# Shaping a minibinder for the NAC41 NAC domain

The target is the NAC domain of NAC domain-containing protein 41 from Arabidopsis thaliana.

Target sequence: LPPGFRFHPTDEELVVQYLRRKVTGLPLPASVIPETDVCKSDPWDLPGDCESEMYFFSTREAKYPNGNRSNRSTGSGYWKATGLDKQIGKKKLVVGMKKTLVFYKGKPPNGTRTNWVLHEYRLVDSQQDSLYGQNMNWVLCRVFLK

Starting minibinder: SRRERLRARAEEKIVEFIMKEKGISEKKARKMFDSLSMENKTNLALMLETRGLVSDEETDAFIKKLLGQ

Co-folded model of the target and the binder:
């Protein structure tokens, strides 16, 4: 970006301007936010400039009966959710949800907390907008070192 | 065409924004705009749409032009 312009979208901008375009098939160049399976890589191995926040589209895994949502293991550690999901927008005009995860080195439950943070954004009602029977649950990930 | 007019309006609004933000002439702002990557042009258009300075129709037409659509 030109001097004085920084790419730092708000939570609402990420959901409304980027994630919604991805899910609904509106025009968005792939190079703006690349696709990467964020929860399969150690955060320091993710493509991008680690001096700034990194942004990726990922898919959530399809529904599994076991319901284990906390085990997002990588080669060196795992992502662990912290707190409750937060609503993006007003209650009657909620546009998305935000989940915060922290990376731990090692194996659960004895991992060592790192300063790596993942914000995972999802649309409300995205499951009702499946295209041609595809069961894709796109999420937008903001990854940064605190 | 209608799409071409929407694309031109979006571009004009982006250039005008650059002029105001940098305090520079239209000629210099157009040169700066022309030098932007596709990613930077897209991010700037979406930022302006969020601020209500570019419409969703203008933004879509502009991004489609960047993609060759």
């Amino acid at each position: 970006l030109p001097p004085g312009f920084r790419f730092h979208p708000t939570d609402e901008e990420l959901v409304v301007q980027y994630l919604r375009r991805k899910v609904t098939g509106l025009p968005l160049p792939a190079s703006v936010i690349p696709e990467t399976d964020v929860c399969k890589s150690d955060p320091w191995d993710l493509p991008g400039d680690c001096e700034s926040e990194m942004y990726f589209f990922s898919t959530r895994e399809a529904k599994y009966p076991n319901g284990n949502r906390s085990n997002r293991s990588t080669g060196s550690g795992y992502w662990k959710a912290t707190g409750l999901d937060k609503q993006i927008g007003k209650k009657k005009l909620v546009v998305g949800m935000k989940k915060t995860l922290v990376f731990y080195k090692g194996k659960p439950p004895n991992g060592t907390r790192t300063n790596w943070v993942l914000h995972e954004y999802r649309l409300v009602d995205s499951q009702q907008d499946s295209l041609y029977g595809q069961n894709m649950n796109w999420v937008l990930c903001r990854v940064f070192l605190k | 065409s209608r799409r071409e007019r929407l694309r031109a309006r979006a571009e004009e609004k982006i250039v005008e924004f650059i002029m105001k933000e940098k305090g520079i002439s239209e000629k210099k702002a157009r040169k700066m705009f022309d030098s932007l990557s596709m990613e930077n042009k897209t991010n700037l258009a979406l930022m302006l749409e969020t601020r209500g300075l570019v419409s969703d129709e203008e933004t879509d037409a502009f991004i489609k032009k960047l993609l060759g659509q």

Every structure and outcome here is a computer prediction, untested in the lab.

## Helix 3 along the target's surface

What does Asn40→Asp do in the binder's helix 3? It ranks about the same, so the starting sequence remains the working design. Both residues touch the target's Leu1 and hydrogen-bond to its backbone. Aspartate also reaches the neighboring Pro2, but neither that nor its charge brings an evident gain.

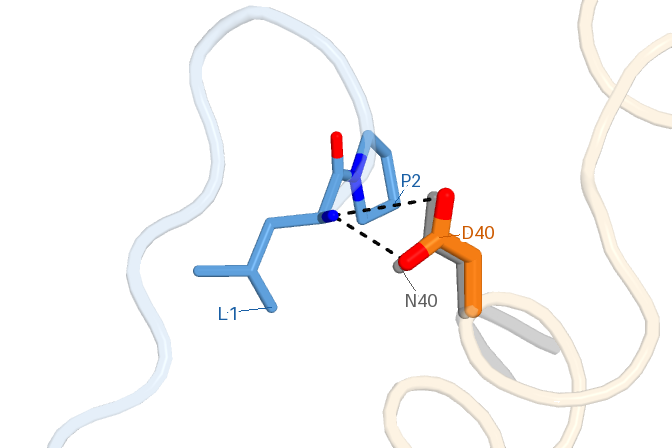
Asn40→Asp beside target Leu1 and Pro2, with the old side chain gray, the new one orange and the target's residues blue. Here and below, any dashes link polar atoms that lie close in one sampled model; only those that persist from model to model count as bonds in the text.

How about Glu49→Asn, farther along the helix? This mutation is predicted to boost binding and joins the working design. A salt bridge to the target's Arg21 gives way to a hydrogen bond with its Gln17. The binder's Asp60 already pairs with that arginine, which may make the glutamate dispensable.

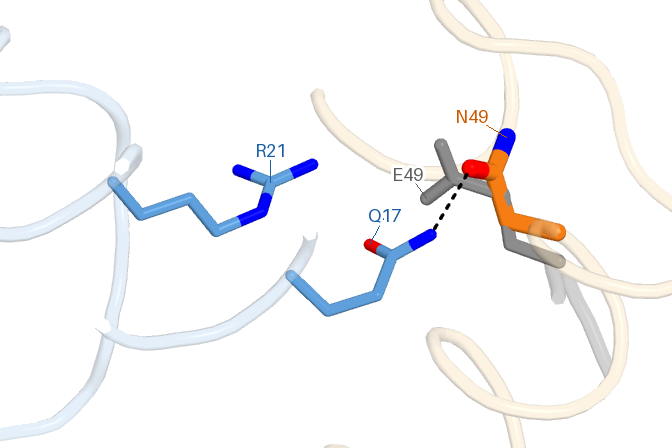
Glu49→Asn with target Gln17 and Arg21.

What happens a turn earlier, with Leu46→Trp? The design ranks far lower and is dropped. Leucine nestles against the target's Gln17, Tyr18 and Arg21, whereas the tryptophan version cannot be placed reliably. The double ring is probably too bulky for this site.

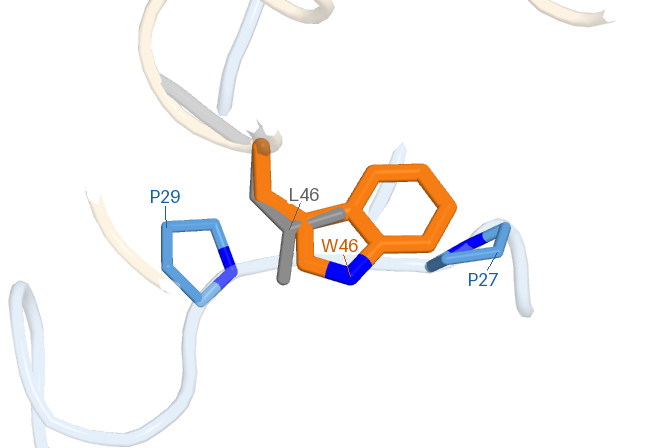
Leu46→Trp with target Pro27 and Pro29, the old binder overlaid on the new pose.

How does helix 3 respond to Thr42→Ile + Asn43→His + Leu46→Phe? Together they are predicted to stabilize the complex, and all are kept. Ile42 holds on to the target's Pro29 but loses Val32. His43 stays against target Phe7 and adds Pro9, giving up a hydrogen bond to Tyr18. Phe46 keeps leucine's partners, reaches target Leu28 and hydrogen-bonds through its backbone to Gln17. Flat rings plausibly suit these largely nonpolar surfaces, though this trial alone cannot divide the credit.

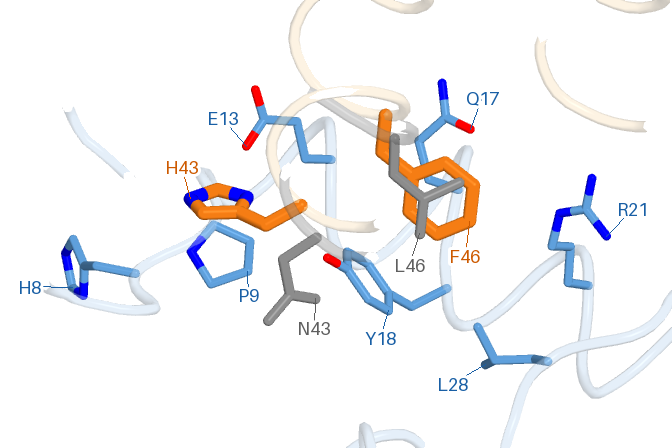
Leu46→Phe + Asn43→His among target residues including Pro9, Gln17, Tyr18, Arg21 and Leu28.

What does Thr50→Tyr do on the same helix? It is expected to hurt badly, so threonine stays. The small side chain fits against the target's Glu12 and Glu13 and hydrogen-bonds to Gln17. With tyrosine, no dependable arrangement emerges, perhaps because the ring crowds the target's helix and carries its hydroxyl too far out.

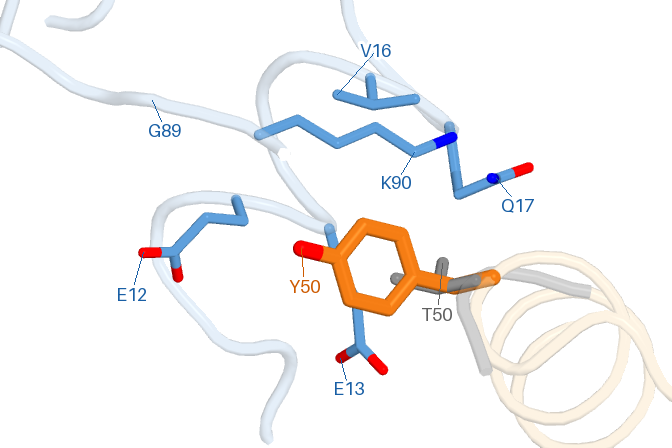
Thr50→Tyr near target Glu12, Glu13, Val16 and Gln17.

What if His43→Asn restores the starting residue? That ranks far lower, and histidine is retained. Asparagine still meets the target's Phe7, and its backbone hydrogen-bonds to Tyr18, but the Pro9 contact disappears. The binder's Glu39 also lets go of target Ser31. Histidine therefore matters in this background, possibly because its ring spans Phe7 and Pro9.

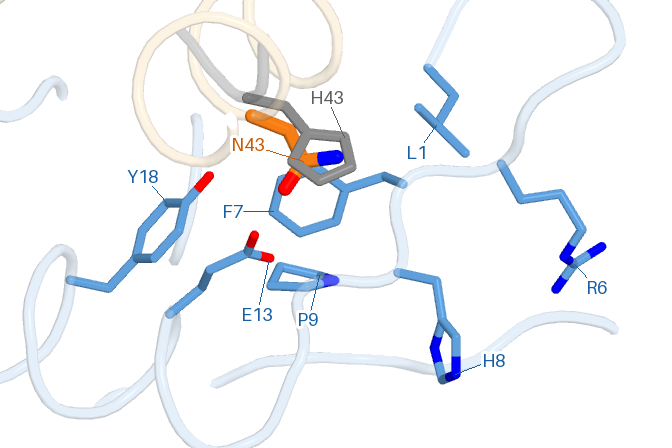
His43→Asn with target residues including Phe7, His8, Pro9 and Tyr18.

Where does Asn49→Ala lead? It ranks slightly higher and is carried forward. Alanine only grazes the target's Gln17, giving up the hydrogen bond, while the binder's His43 gains one to target Tyr18. Taken with the move away from glutamate, this suggests position 49 needs no polar contact.

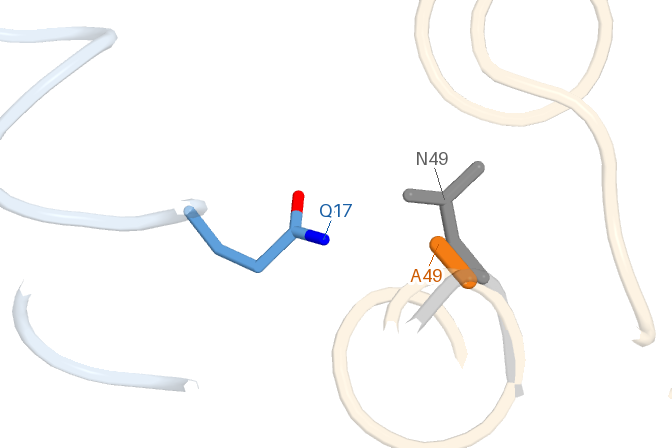
Asn49→Ala beside target Gln17.

## Helix 1 and the flank of helix 3

Does Ala8→Lys in helix 1 change anything? The ranking holds about level, and alanine stays. Neither residue has a lasting contact with the target, and the contacts that shift elsewhere yield no net advantage.

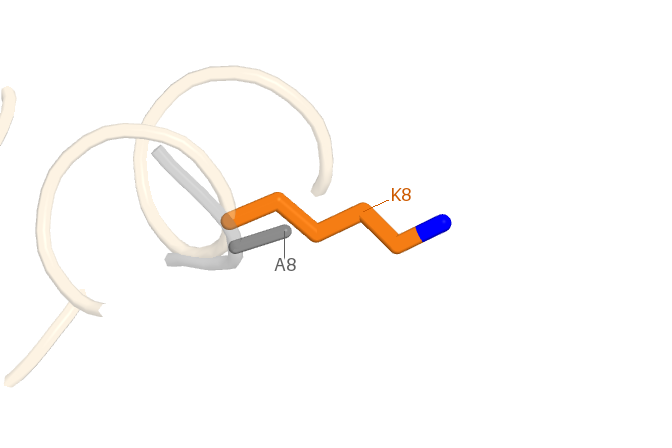
Ala8→Lys, with no target residue near enough to show.

What comes of Met47→Asn in helix 3? It is predicted to diminish binding and is set aside. Methionine merely brushes the target's Glu13, while asparagine settles against it, hydrogen-bonding through both backbone and side chain. However, the binder's Ile42, His43 and Leu67 lose target Pro29, Pro9 and Pro27, respectively. New polar bonds, which must compete with water, may not repay that lost packing.

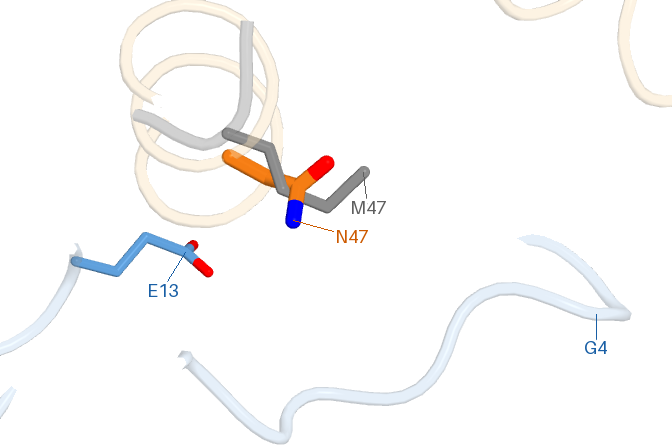
Met47→Asn with target Gly4 and Glu13.

How does Phe17→Tyr fare in helix 1? It ranks about even and is not adopted. Either ring rests on the target's Phe5, so the added hydroxyl seems to be tolerated without contributing much.

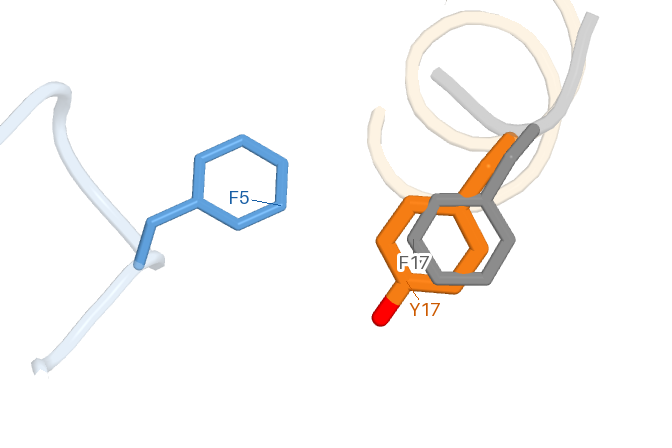
Phe17→Tyr beside target Phe5.

And Lys22→Phe, on the same helix? Predicted binding is essentially unchanged, so lysine remains. Phenylalanine keeps the contact with target Phe5 and adds Pro2, but the binder's His43 slips off target Pro9. The gain and loss may cancel.

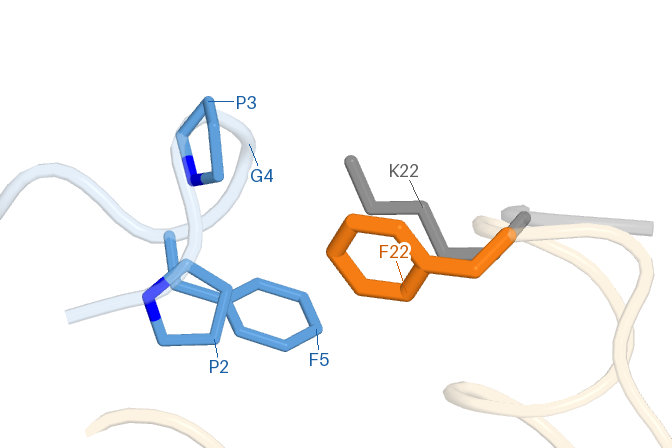
Lys22→Phe with target Pro2, Pro3, Gly4 and Phe5.

## Around the target's Gln17, Pro29 and Phe5

What does Phe46→Val do in helix 3? It is predicted to destabilize the complex severely and is discarded. Phenylalanine covers the target's Gln17, Tyr18, Arg21 and Leu28, while valine leaves the binder's placement uncertain. Alongside the tryptophan trial, this suggests a size window, with valine too short and tryptophan too large.

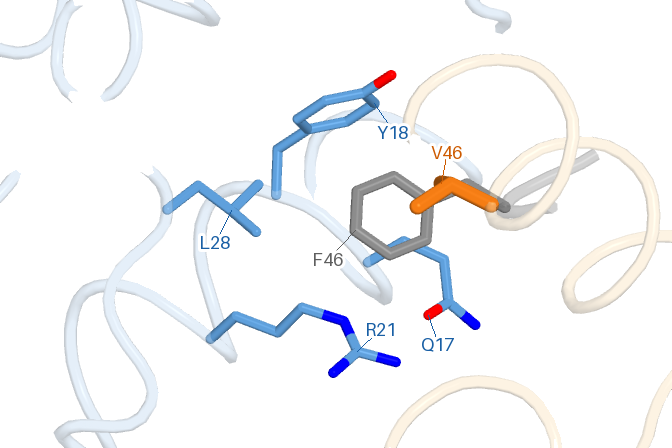
Phe46→Val with target Gln17, Tyr18, Arg21 and Leu28.

What about Ala8→Glu + Met38→Asp + Thr50→Ser, across helices 1 and 3? The combination ranks far lower, and none of it is kept. Position 8 still has no stable target partner. Asp38 loses methionine's contact with target Pro29, and Ser50 retains target Glu13 and the Gln17 hydrogen bond but loses Glu12. A short, charged side chain is a poor match for a proline ring, and serine lacks threonine's methyl group. Either could contribute, but neither is tested alone.

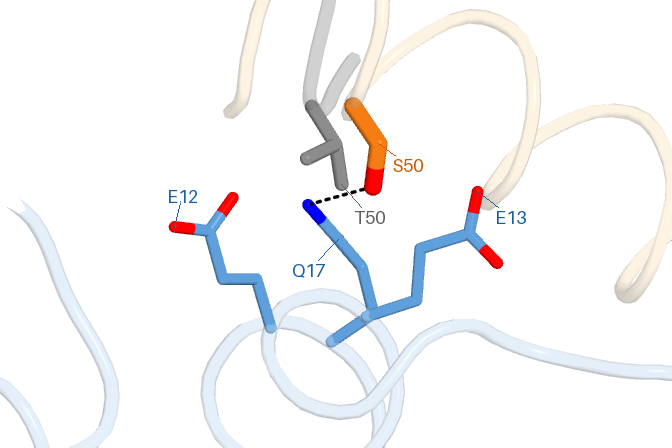
Thr50→Ser with target Glu12, Glu13 and Gln17.

How does helix 1 take Phe17→Met? The mutation is expected to hurt greatly, so phenylalanine stays. Its ring lies against the target's Phe5 in earlier models, whereas the methionine variant has no trustworthy docking position. Since tyrosine is tolerated, an aromatic ring may be needed, either to meet the target or to support the binder's fold.

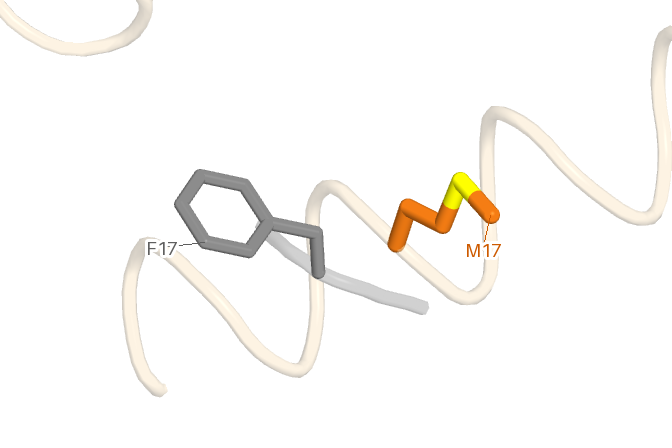
Phe17→Met, with the old binder overlaid on the new pose and no target residue close enough to show.

## The outer side of helix 3, and helix 4

What does Ala45→Leu do in helix 3? It is expected to help slightly and enters the working design. Neither residue consistently touches the target, so direct contacts do not explain the result. Elsewhere, the binder's His43 switches its hydrogen bond from target Tyr18 to the His8 backbone, and binder Ile63 gains contact with target Arg21 and Pro27.

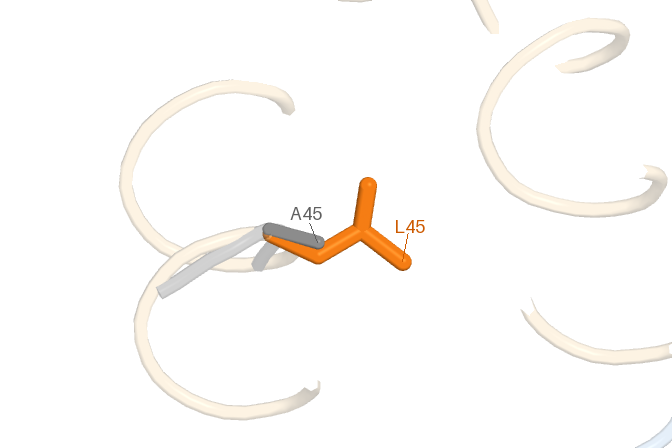
Ala45→Leu, with no target residue within drawing range.

Does Lys64→Met in helix 4 make a difference? It ranks much the same and is left out. Both side chains lean on the target's Pro27, suggesting that this contact relies on a hydrocarbon stretch more than on charge.

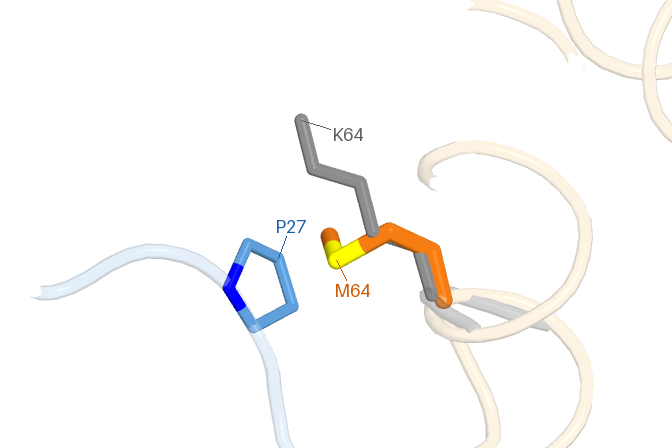
Lys64→Met beside target Pro27.

What follows from His43→Asn + Ala49→Pro + Ile63→Phe, across helices 3 and 4? The set is predicted to diminish binding sharply and is rejected. Beforehand, His43 engages target Phe7, His8 and Pro9, Ala49 skims target Gln17, and Ile63 meets target Arg21 and Pro27. Afterward, the complex is too uncertain to read. His43→Asn already ranks far lower alone in an earlier design. Proline could also disrupt the helix and phenylalanine could crowd its neighbors, but their shares are unknown.

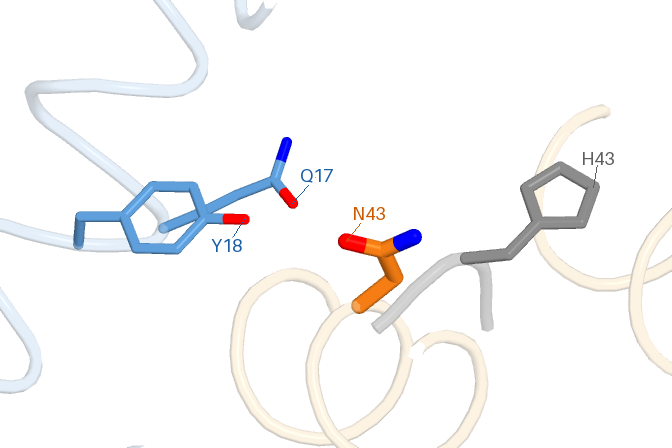
His43→Asn with target Gln17 and Tyr18, the old binder overlaid on the new pose.

## The whole interface

The best design carries Thr42→Ile + Asn43→His + Ala45→Leu + Leu46→Phe + Glu49→Ala. It ranks far higher than the start, and its interface is predicted with confidence.

Final sequence: SRRERLRARAEEKIVEFIMKEKGISEKKARKMFDSLSMENKIHLLFMLATRGLVSDEETDAFIKKLLGQ

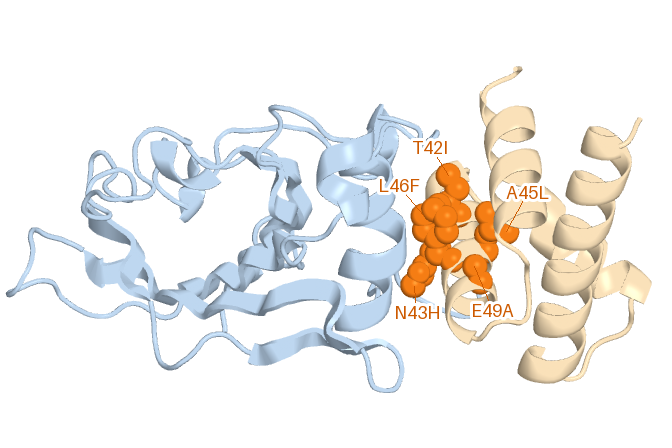
The final complex, with the target pale blue, the binder pale orange and side chains that differ from the start as orange spheres.

The predictions favor an interface built on the binder's helix 3. They prefer histidine at 43, against the target's Phe7, His8 and Pro9. Position 46 suits a hydrophobic residue about the size of phenylalanine, over target Gln17, Tyr18, Arg21 and Leu28. At 50, a compact threonine fits beside target Glu12 and Glu13 and hydrogen-bonds to Gln17.

Around that center, the favored model covers the target's Pro27 and Pro29 with nonpolar surface from binder Met38, Ile42, Ile63, Leu67 and the stem of Lys64, while binder Leu44 meets target Phe5. Binder Glu39 hydrogen-bonds to target Ser31, and binder Asp60 forms a salt bridge with target Arg21. The predictions also favor an aromatic ring at binder position 17 and, slightly, leucine at 45 and alanine at 49.

They disfavor tryptophan or valine at 46, tyrosine at 50, asparagine at 43 and methionine at 17, along with new hydrogen bonds that come at the expense of packing against the target's prolines.